The starting design was a nanobody that sat across a helix and a neighboring strand of its target, a YCII-related domain-containing protein. All the complexes described here were modeled, and every binding outcome is a prediction drawn from those models rather than a measurement.

Target sequence: MKYVLMFVDTEEFQKEMAAMTDEERARAIRQVEQWFADHADKIGAGSKLQSPDTATTVRLPRDGGEPVITDGPFVEGKEVVSGFCEIEVADLDEALRMVRTWPACPTVEIRPVQTMPPGR

Starting nanobody: EVQLVESGGGVVQPGGSLRLSCAASGSISRFSIMYWYRQAAGIERELIATITSDGSTKYVDSVKGRFTISRDNSENTMYLQMNSLRAEDTGLYYCAAFEFTEEGWEKYWGQGTLVTVSS

Predicted complex (target, then binder):
Amino acid sequence: MKYVLMFVDTEEFQKEMAAMTDEERARAIRQVEQWFADHADKIGAGSKLQSPDTATTVRLPRDGGEPVITDGPFVEGKEVVSGFCEIEVADLDEALRMVRTWPACPTVEIRPVQTMPPGR
Amino acid sequence: EVQLVESGGGVVQPGGSLRLSCAASGSISRFSIMYWYRQAAGIERELIATITSDGSTKYVDSVKGRFTISRDNSENTMYLQMNSLRAEDTGLYYCAAFEFTEEGWEKYWGQGTLVTVSS
Repeated sequence: MKYVLMFVDTEEFQKEMAAMTDEERARAIRQVEQWFADHADKIGAGSKLQSPDTATTVRLPRDGGEPVITDGPFVEGKEVVSGFCEIEVADLDEALRMVRTWPACPTVEIRPVQTMPPGR
Repeated sequence: EVQLVESGGGVVQPGGSLRLSCAASGSISRFSIMYWYRQAAGIERELIATITSDGSTKYVDSVKGRFTISRDNSENTMYLQMNSLRAEDTGLYYCAAFEFTEEGWEKYWGQGTLVTVSS
């Protein structure tokens, strides 16, 4: 079964990252790298996203009028999506075991990928 | 910009051998994990081998003992040695790599090289 993992940075985690020394940051990167290496055979596409202040949000009016374009992520909140990857695992239990050892941001959403019907 | 370019694909008879190469547009030492995938017609892309920067390798059962993944930082190239080829090994072979930096992490993909095993 295919899932998307969405990595979510909480406000507390963003503060922790901002306060990291160079040594702490390097260790955090190595921990993430090791997690990807440990599960390399299950991980498909994936990327860390840039800071949410680099985002552009477009809101399309339902009546076809002028789009509203704003700087920043679509959700102005304390939590922001900071990265994603696709995983191929047997079931949700395997996905949960994978995520239990995730060494970075405290929130990970596991979303099943909608599959297309056969023959499409 | 990261580019991965596969080469070495071709037509080969069953029982034959091929060596695939994956060249990077920079140093392959930047990649902590490198991969070979294959895709047969009408099938999803299948992971077949991985190699980490410390030289650890993993293979799927269908290629163990026949395929060998390796990397050579001095040649800036990852290889897949394919021996004892079978008809079911026919497909498009991709390399991929994960890079981890202070700025983030990303998986990159090549465009593929075609391997055809036929009499």

Residues are numbered sequentially along each chain, not by an antibody scheme. From CDR1, Ser32 hydrogen-bonded to target Glu33, Ile33 lay against target Phe36, Ala37 and Ala40, and Tyr35 also met Ala40. Framework Leu47 touched target Asp41. In CDR3, Phe98, Phe100 and Trp105 gathered around target Phe36, while Glu102 reached target Ile29. The backbones of binder Trp105 and Lys107 hydrogen-bonded to those of Lys48 and Gly46 in the target strand. Each trial was made from, and compared with, the best design so far, called the parent sequence.

The first trial, F31L/F98R, was predicted to be advantageous. In CDR1, Phe31 had lacked a steady partner, whereas Leu31 settled against Ile29, Arg30 and Glu33 of the target helix. In CDR3, Arg98 kept the contact with target Phe36 but exchanged those with Ile43 and Gly46 for a hydrogen bond to the Gly44 backbone. Arginine plausibly suited this spot because it can lie along a ring while donating to a carbonyl. Binder Ser53 also replaced Ser32 as a partner of target Glu33, and Trp105 lost its backbone bond to target Lys48. Both mutations were carried forward, their separate contributions unresolved.

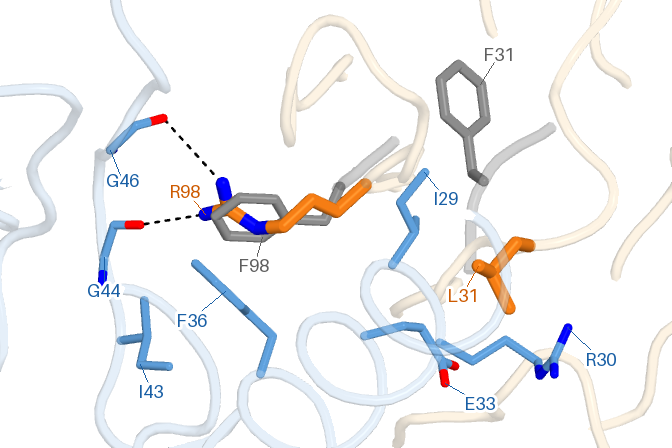
F31L/F98R, with old side chains in gray, new ones in orange, and target residues including Ile29, Glu33, Phe36 and Gly44 in blue. Dashes in these pictures mark polar contacts in a single prediction; the discussion ignores those that don't recur across predictions.

In trial 2, T101S was predicted to be tolerated. Either side chain at this CDR3 position only grazed target Ile29, so the threonine methyl group apparently contributed little. The parent sequence was retained.

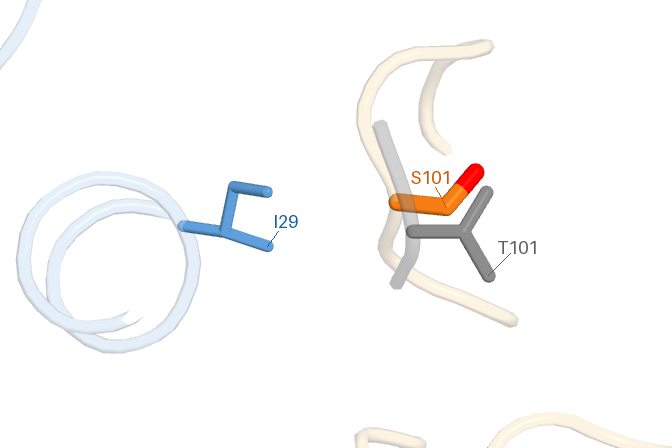
T101S beside target Ile29.

With I33A/E99Y in trial 3, predicted affinity fell sharply. Binder Ile33 had covered target Glu33, Phe36 and Ala37, but alanine managed only a faint contact with Glu33. Position 99 in CDR3 had no stable partner before or after. Lost nonpolar packing on the helix was the likelier cause, although the pair did not isolate it.

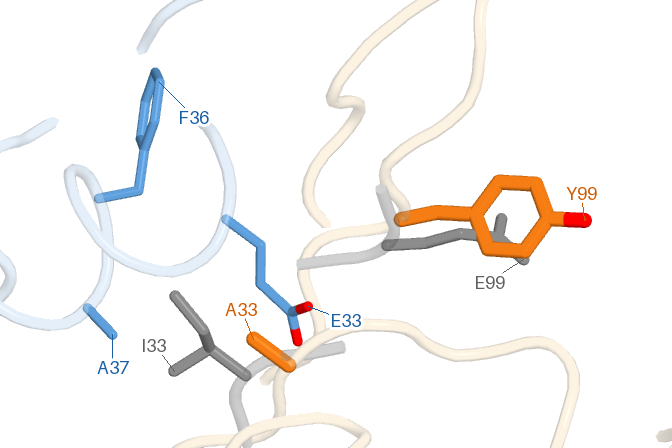
I33A/E99Y with target Glu33, Phe36 and Ala37.

Trial 4, I33A/S56T/R98F, gave a much poorer predicted binder. Ala33 reached only target Ala37, and Phe98 stayed against target Phe36 but could not hydrogen-bond to Gly44. Position 56 in CDR2 remained out of steady contact. The nanobody shifted, and its Leu31 lost target Ile29 and Arg30. New contacts, including a salt bridge from binder Lys58 to target Asp38, evidently did not compensate.

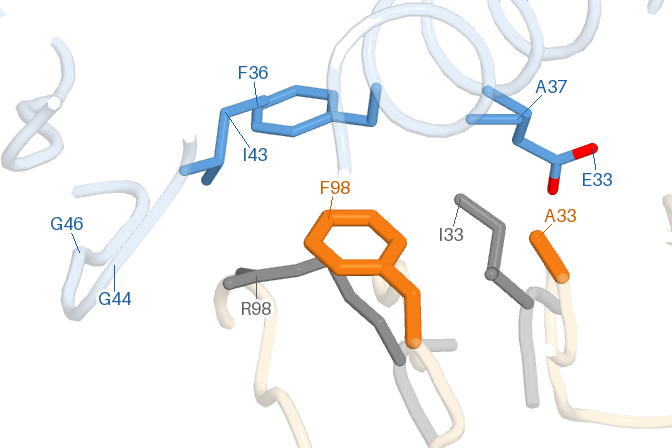
I33A and R98F near target Glu33, Phe36, Ala37 and Gly44.

The single mutation W105Q, in trial 5, was predicted to be severely damaging. The tryptophan in CDR3 had spanned target Phe7, Phe36, Ser47, Lys48 and Trp102. Glutamine retained only Phe36 from that set and added a hydrogen bond to the target Gly46 backbone. A flexible amide appeared to be a poor substitute for a broad ring in such aromatic surroundings.

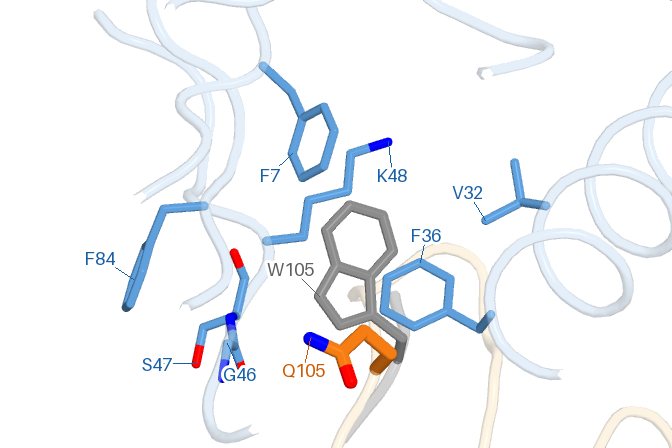
W105Q among target Phe7, Phe36, Gly46, Ser47 and Lys48.

R30G, in trial 6, left predicted affinity about where it was. Neither arginine nor glycine at this CDR1 position engaged the target steadily, which probably explained why so large a chemical change mattered so little. The mutation was not adopted.

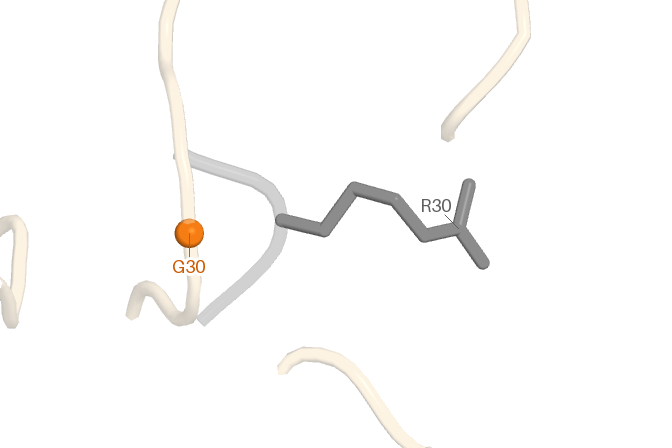
R30G, with the old binder laid onto the new pose and no target residue near enough to draw.

In trial 7, I33V lowered predicted affinity. Valine, one carbon smaller than isoleucine, still met target Glu33 and Ala37 but no longer reached Phe36, although binder Tyr35 gained contact with target Ala40. Because the mutation stood alone, it suggested that binder position 33 needed sufficient reach as well as nonpolar character.

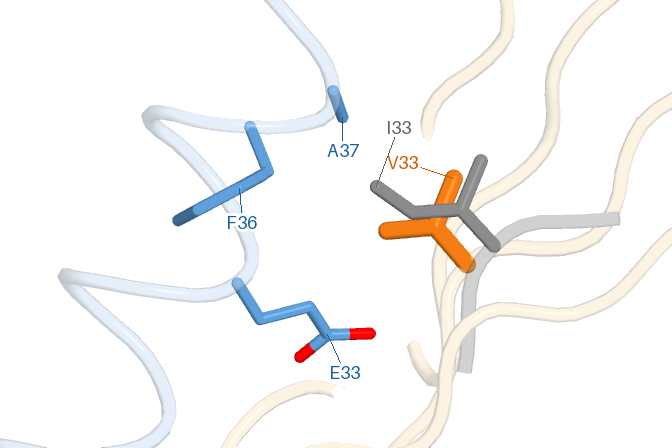
I33V facing target Glu33, Phe36 and Ala37.

Trial 8 combined R30G/T101S and was predicted to be neutral. Binder position 30 still had no steady partner, and position 101 still only brushed target Ile29. These peripheral mutations behaved together as they had separately, and the parent sequence stood.

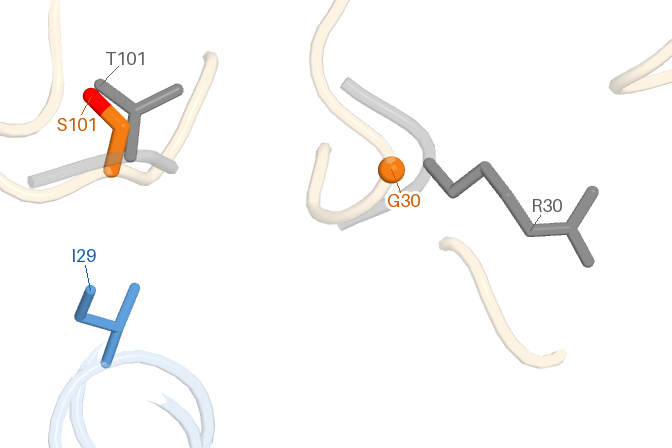
R30G/T101S with target Ile29.

L31Y/R98E/E102R, in trial 9, was predicted to be strongly damaging. In the parent sequence, Leu31 lay on the target helix, Arg98 engaged target Phe36 and Gly44, and Glu102 rested against target Arg25 and Ile29. The variant could not be placed reliably, so its contacts were unknown. On chemical grounds, Glu98 could not replace arginine as a hydrogen-bond donor, and Arg102 might have been repelled by target Arg25.

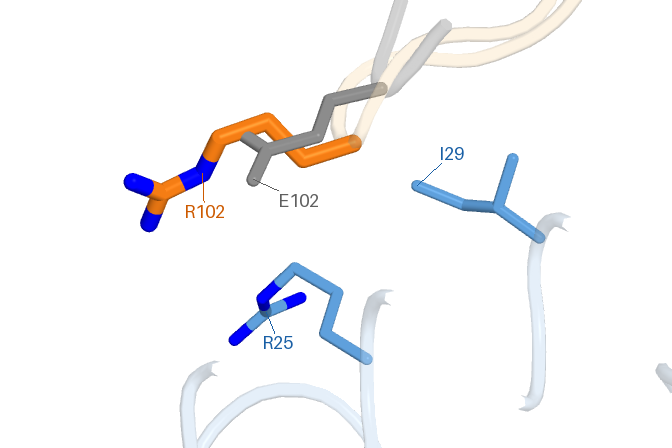
The E102R mutation with target Arg25 and Ile29.

Predicted affinity fell steeply with S53Y/E102A/W105Q in trial 10. The mutations removed the CDR2 serine that bonded to target Glu33, the glutamate beside target Arg25 and Ile29, and the ring between target Phe7 and Phe36. No dependable binding arrangement emerged. W105Q had been very costly alone and might have sufficed, leaving the other mutations hard to judge.

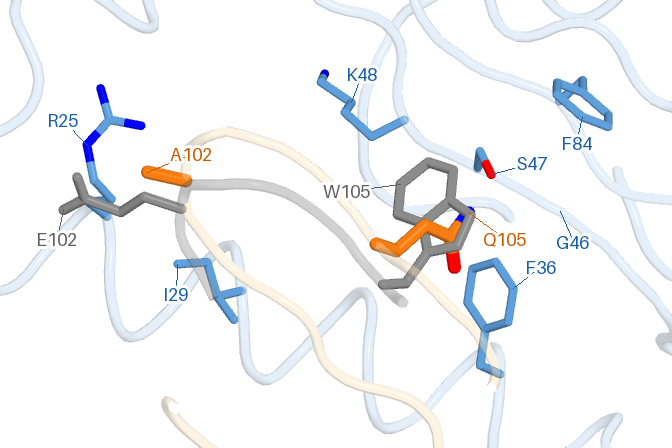
E102A and W105Q near target Arg25, Ile29, Phe36 and Lys48.

Trial 11, R30G/I33L/E99Y, produced a better predicted binder. Leu33 lay against target Phe36 and Ala37, giving up isoleucine's contact with Glu33, while binder positions 30 and 99 remained without steady partners. Leucine branches farther from the backbone than isoleucine and may have fitted the helix surface better. The contacts alone did not explain the gain, however, and an indirect effect of Tyr99 or Gly30 remained possible. All three mutations entered the parent sequence.

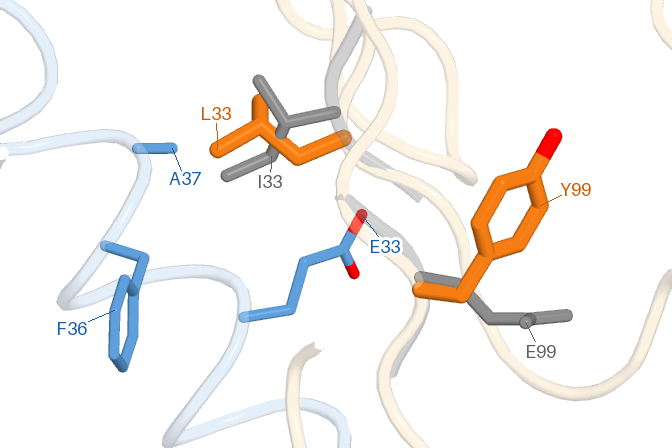
I33L and E99Y with target Glu33, Phe36 and Ala37.

In trial 12, T52Q/R98K/E102D was predicted to be highly damaging. Thr52 in CDR2 had only skimmed target Glu33, Gln34 and Ala37, but Arg98 had bonded to the target Gly44 backbone, and Glu102 by now formed a salt bridge with target Arg25. Lysine and aspartate preserved the charges while shortening their reach, and glutamine added bulk near the helix. Any of these could have mattered, since the variant's placement was too uncertain to interpret.

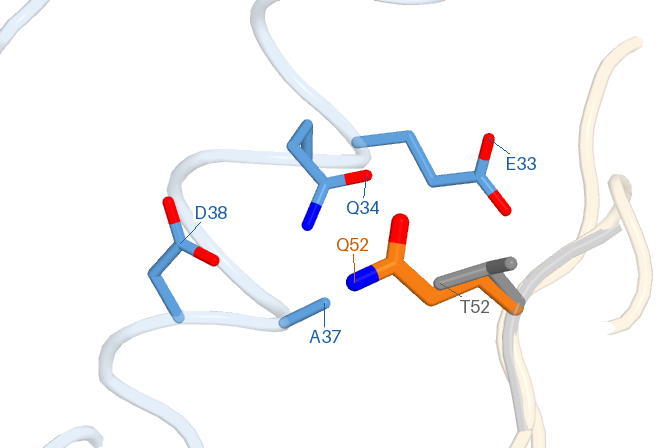
T52Q, with the variant laid onto the earlier design's pose, beside target Glu33, Gln34, Ala37 and Asp38.

L33A alone, in trial 13, caused a large fall in predicted affinity. The leucine's contacts with target Phe36 and Ala37 disappeared, leaving a glancing touch on Glu33. This isolated the cost of a small side chain here and supported the view that Ala33 had contributed to the losses in trials 3 and 4.

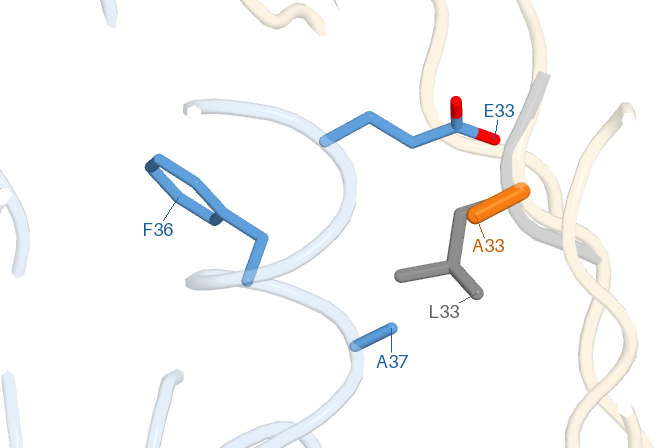
L33A opposite target Glu33, Phe36 and Ala37.

Trial 14, L33Y/E102W, yielded a far poorer predicted binder. Tyrosine may have been too bulky for the space leucine occupied against target Phe36 and Ala37, and tryptophan could not preserve the salt bridge to target Arg25. Without a trustworthy model of the complex, both explanations remained conjecture.

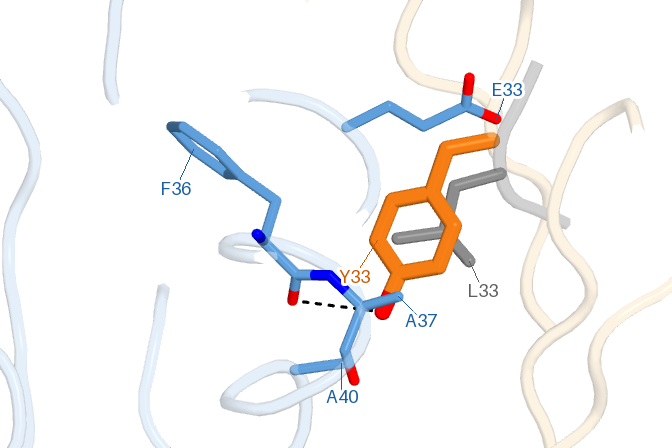
L33Y with target Glu33, Phe36, Ala37 and Ala40.

With S32G/L33V/E106G in trial 15, predicted affinity dropped markedly. Val33 again touched target Glu33 and Ala37 while missing Phe36, and Gly106 in CDR3 lost the glutamate's hydrogen bond to target Ser47. Binder position 32 stayed in marginal contact with target Glu33, but neighboring Leu31 lost its hold on the helix, perhaps because glycine loosened CDR1.

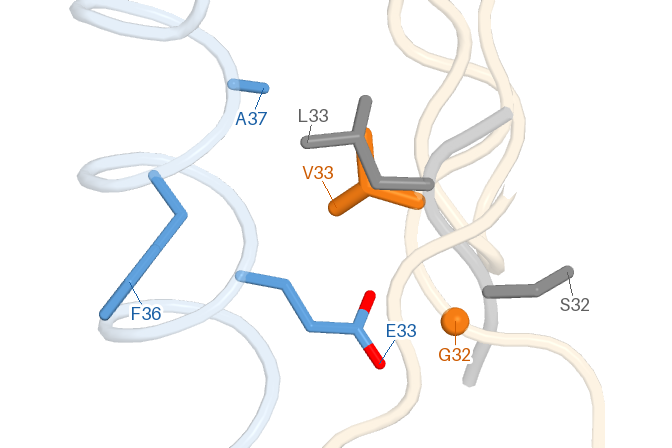
S32G and L33V near target Glu33, Phe36 and Ala37.

Y35I/S53T/R98H, in trial 16, was predicted to be damaging. Ile35 gave up a slight contact with target Ala40, and Thr53 kept the hydrogen bonding to target Glu33 but not to Arg30. His98 remained against target Phe36 without bonding to Gly44, probably for lack of reach. Binder Trp105 and Glu106 also lost target Gly83 and Ser47, respectively, so no single loss could be blamed.

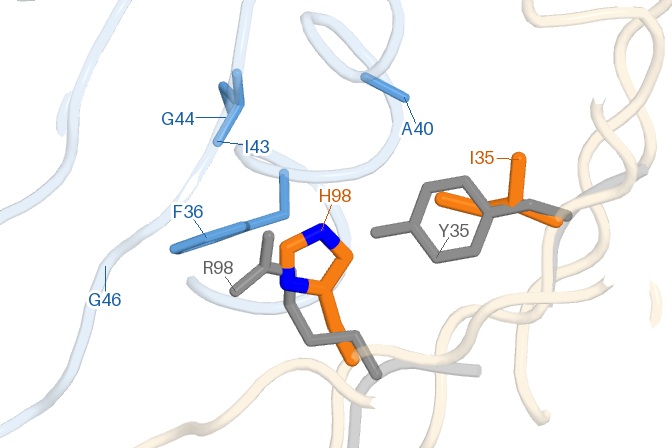
Y35I and R98H with target Phe36, Ala40, Ile43, Gly44 and Gly46.

In trial 17, D54S/E103Y was predicted to be tolerated. Ser54 in CDR2 lost the aspartate's salt bridge to target Arg30, while position 103 in CDR3 only brushed target Lys48 with either side chain. That salt bridge may have been worth little, as is common for charges exposed to water. The parent sequence was unchanged.

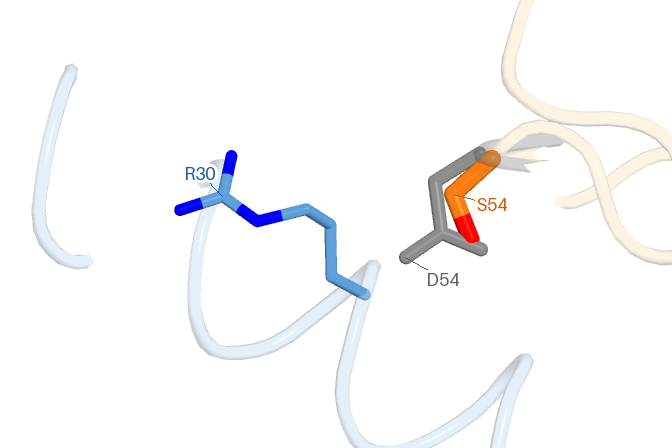
D54S beside target Arg30.

With W105Y in trial 18, predicted affinity rose. Tyrosine preserved the contacts with target Phe7, Phe36, Ser47 and Lys48, lost those with Gly83 and Trp102, and gained Gly46. Its hydroxyl also hydrogen-bonded to the target backbone at Ser47 and Phe84. Taken with the result for glutamine, this suggested that polar bonding paid here when an aromatic ring remained to fill the site. The mutation was kept.

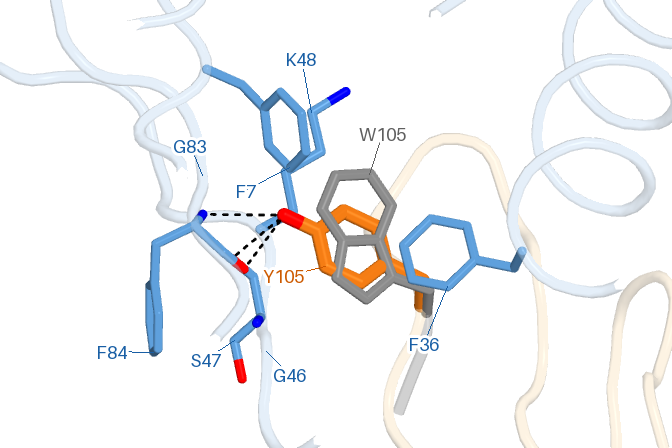
W105Y among target Phe7, Phe36, Gly46, Ser47, Lys48 and Phe84.

The best design overall thus carried R30G/F31L/I33L/F98R/E99Y/W105Y. It was a far better predicted binder than the starting nanobody, and its interface was modeled with confidence.

Final sequence: EVQLVESGGGVVQPGGSLRLSCAASGSISGLSLMYWYRQAAGIERELIATITSDGSTKYVDSVKGRFTISRDNSENTMYLQMNSLRAEDTGLYYCAARYFTEEGYEKYWGQGTLVTVSS

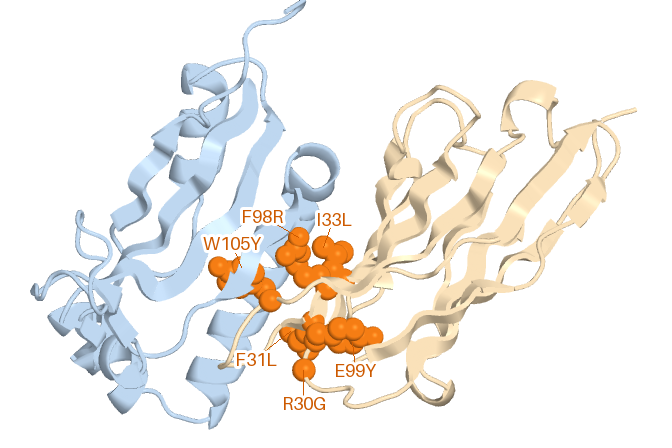
The whole final complex, with the target in pale blue, the binder in pale orange, and side chains that differ from the start as orange spheres.

The predictions favored a binder that surrounded target Phe36 through positions 33, 98, 100 and 105 while hydrogen-bonding to the nearby strands. The clearest preferences were for an aliphatic side chain at 33 long enough to reach that ring, with leucine in the best design, and an aromatic one at 105, where tyrosine surpassed tryptophan. Arginine at 98, bonded to the target Gly44 backbone, and leucine at 31, lying along the helix, were favored as a pair. Binder Phe100 was never varied, so its role rested on contacts alone.

Around this core, the favored design kept polar links from binder Ser53, Lys58, Glu102 and Glu106 to target Glu33, Asp38, Arg25 and Ser47, respectively, although none was tested singly. Binder positions 30, 54, 101 and 103 accepted the substitutions tried. The predictions argued against alanine or valine at 33 and glutamine at 105, and, less specifically, against combinations that put tyrosine at 33 or replaced Arg98 or Glu102, even with residues of the same charge.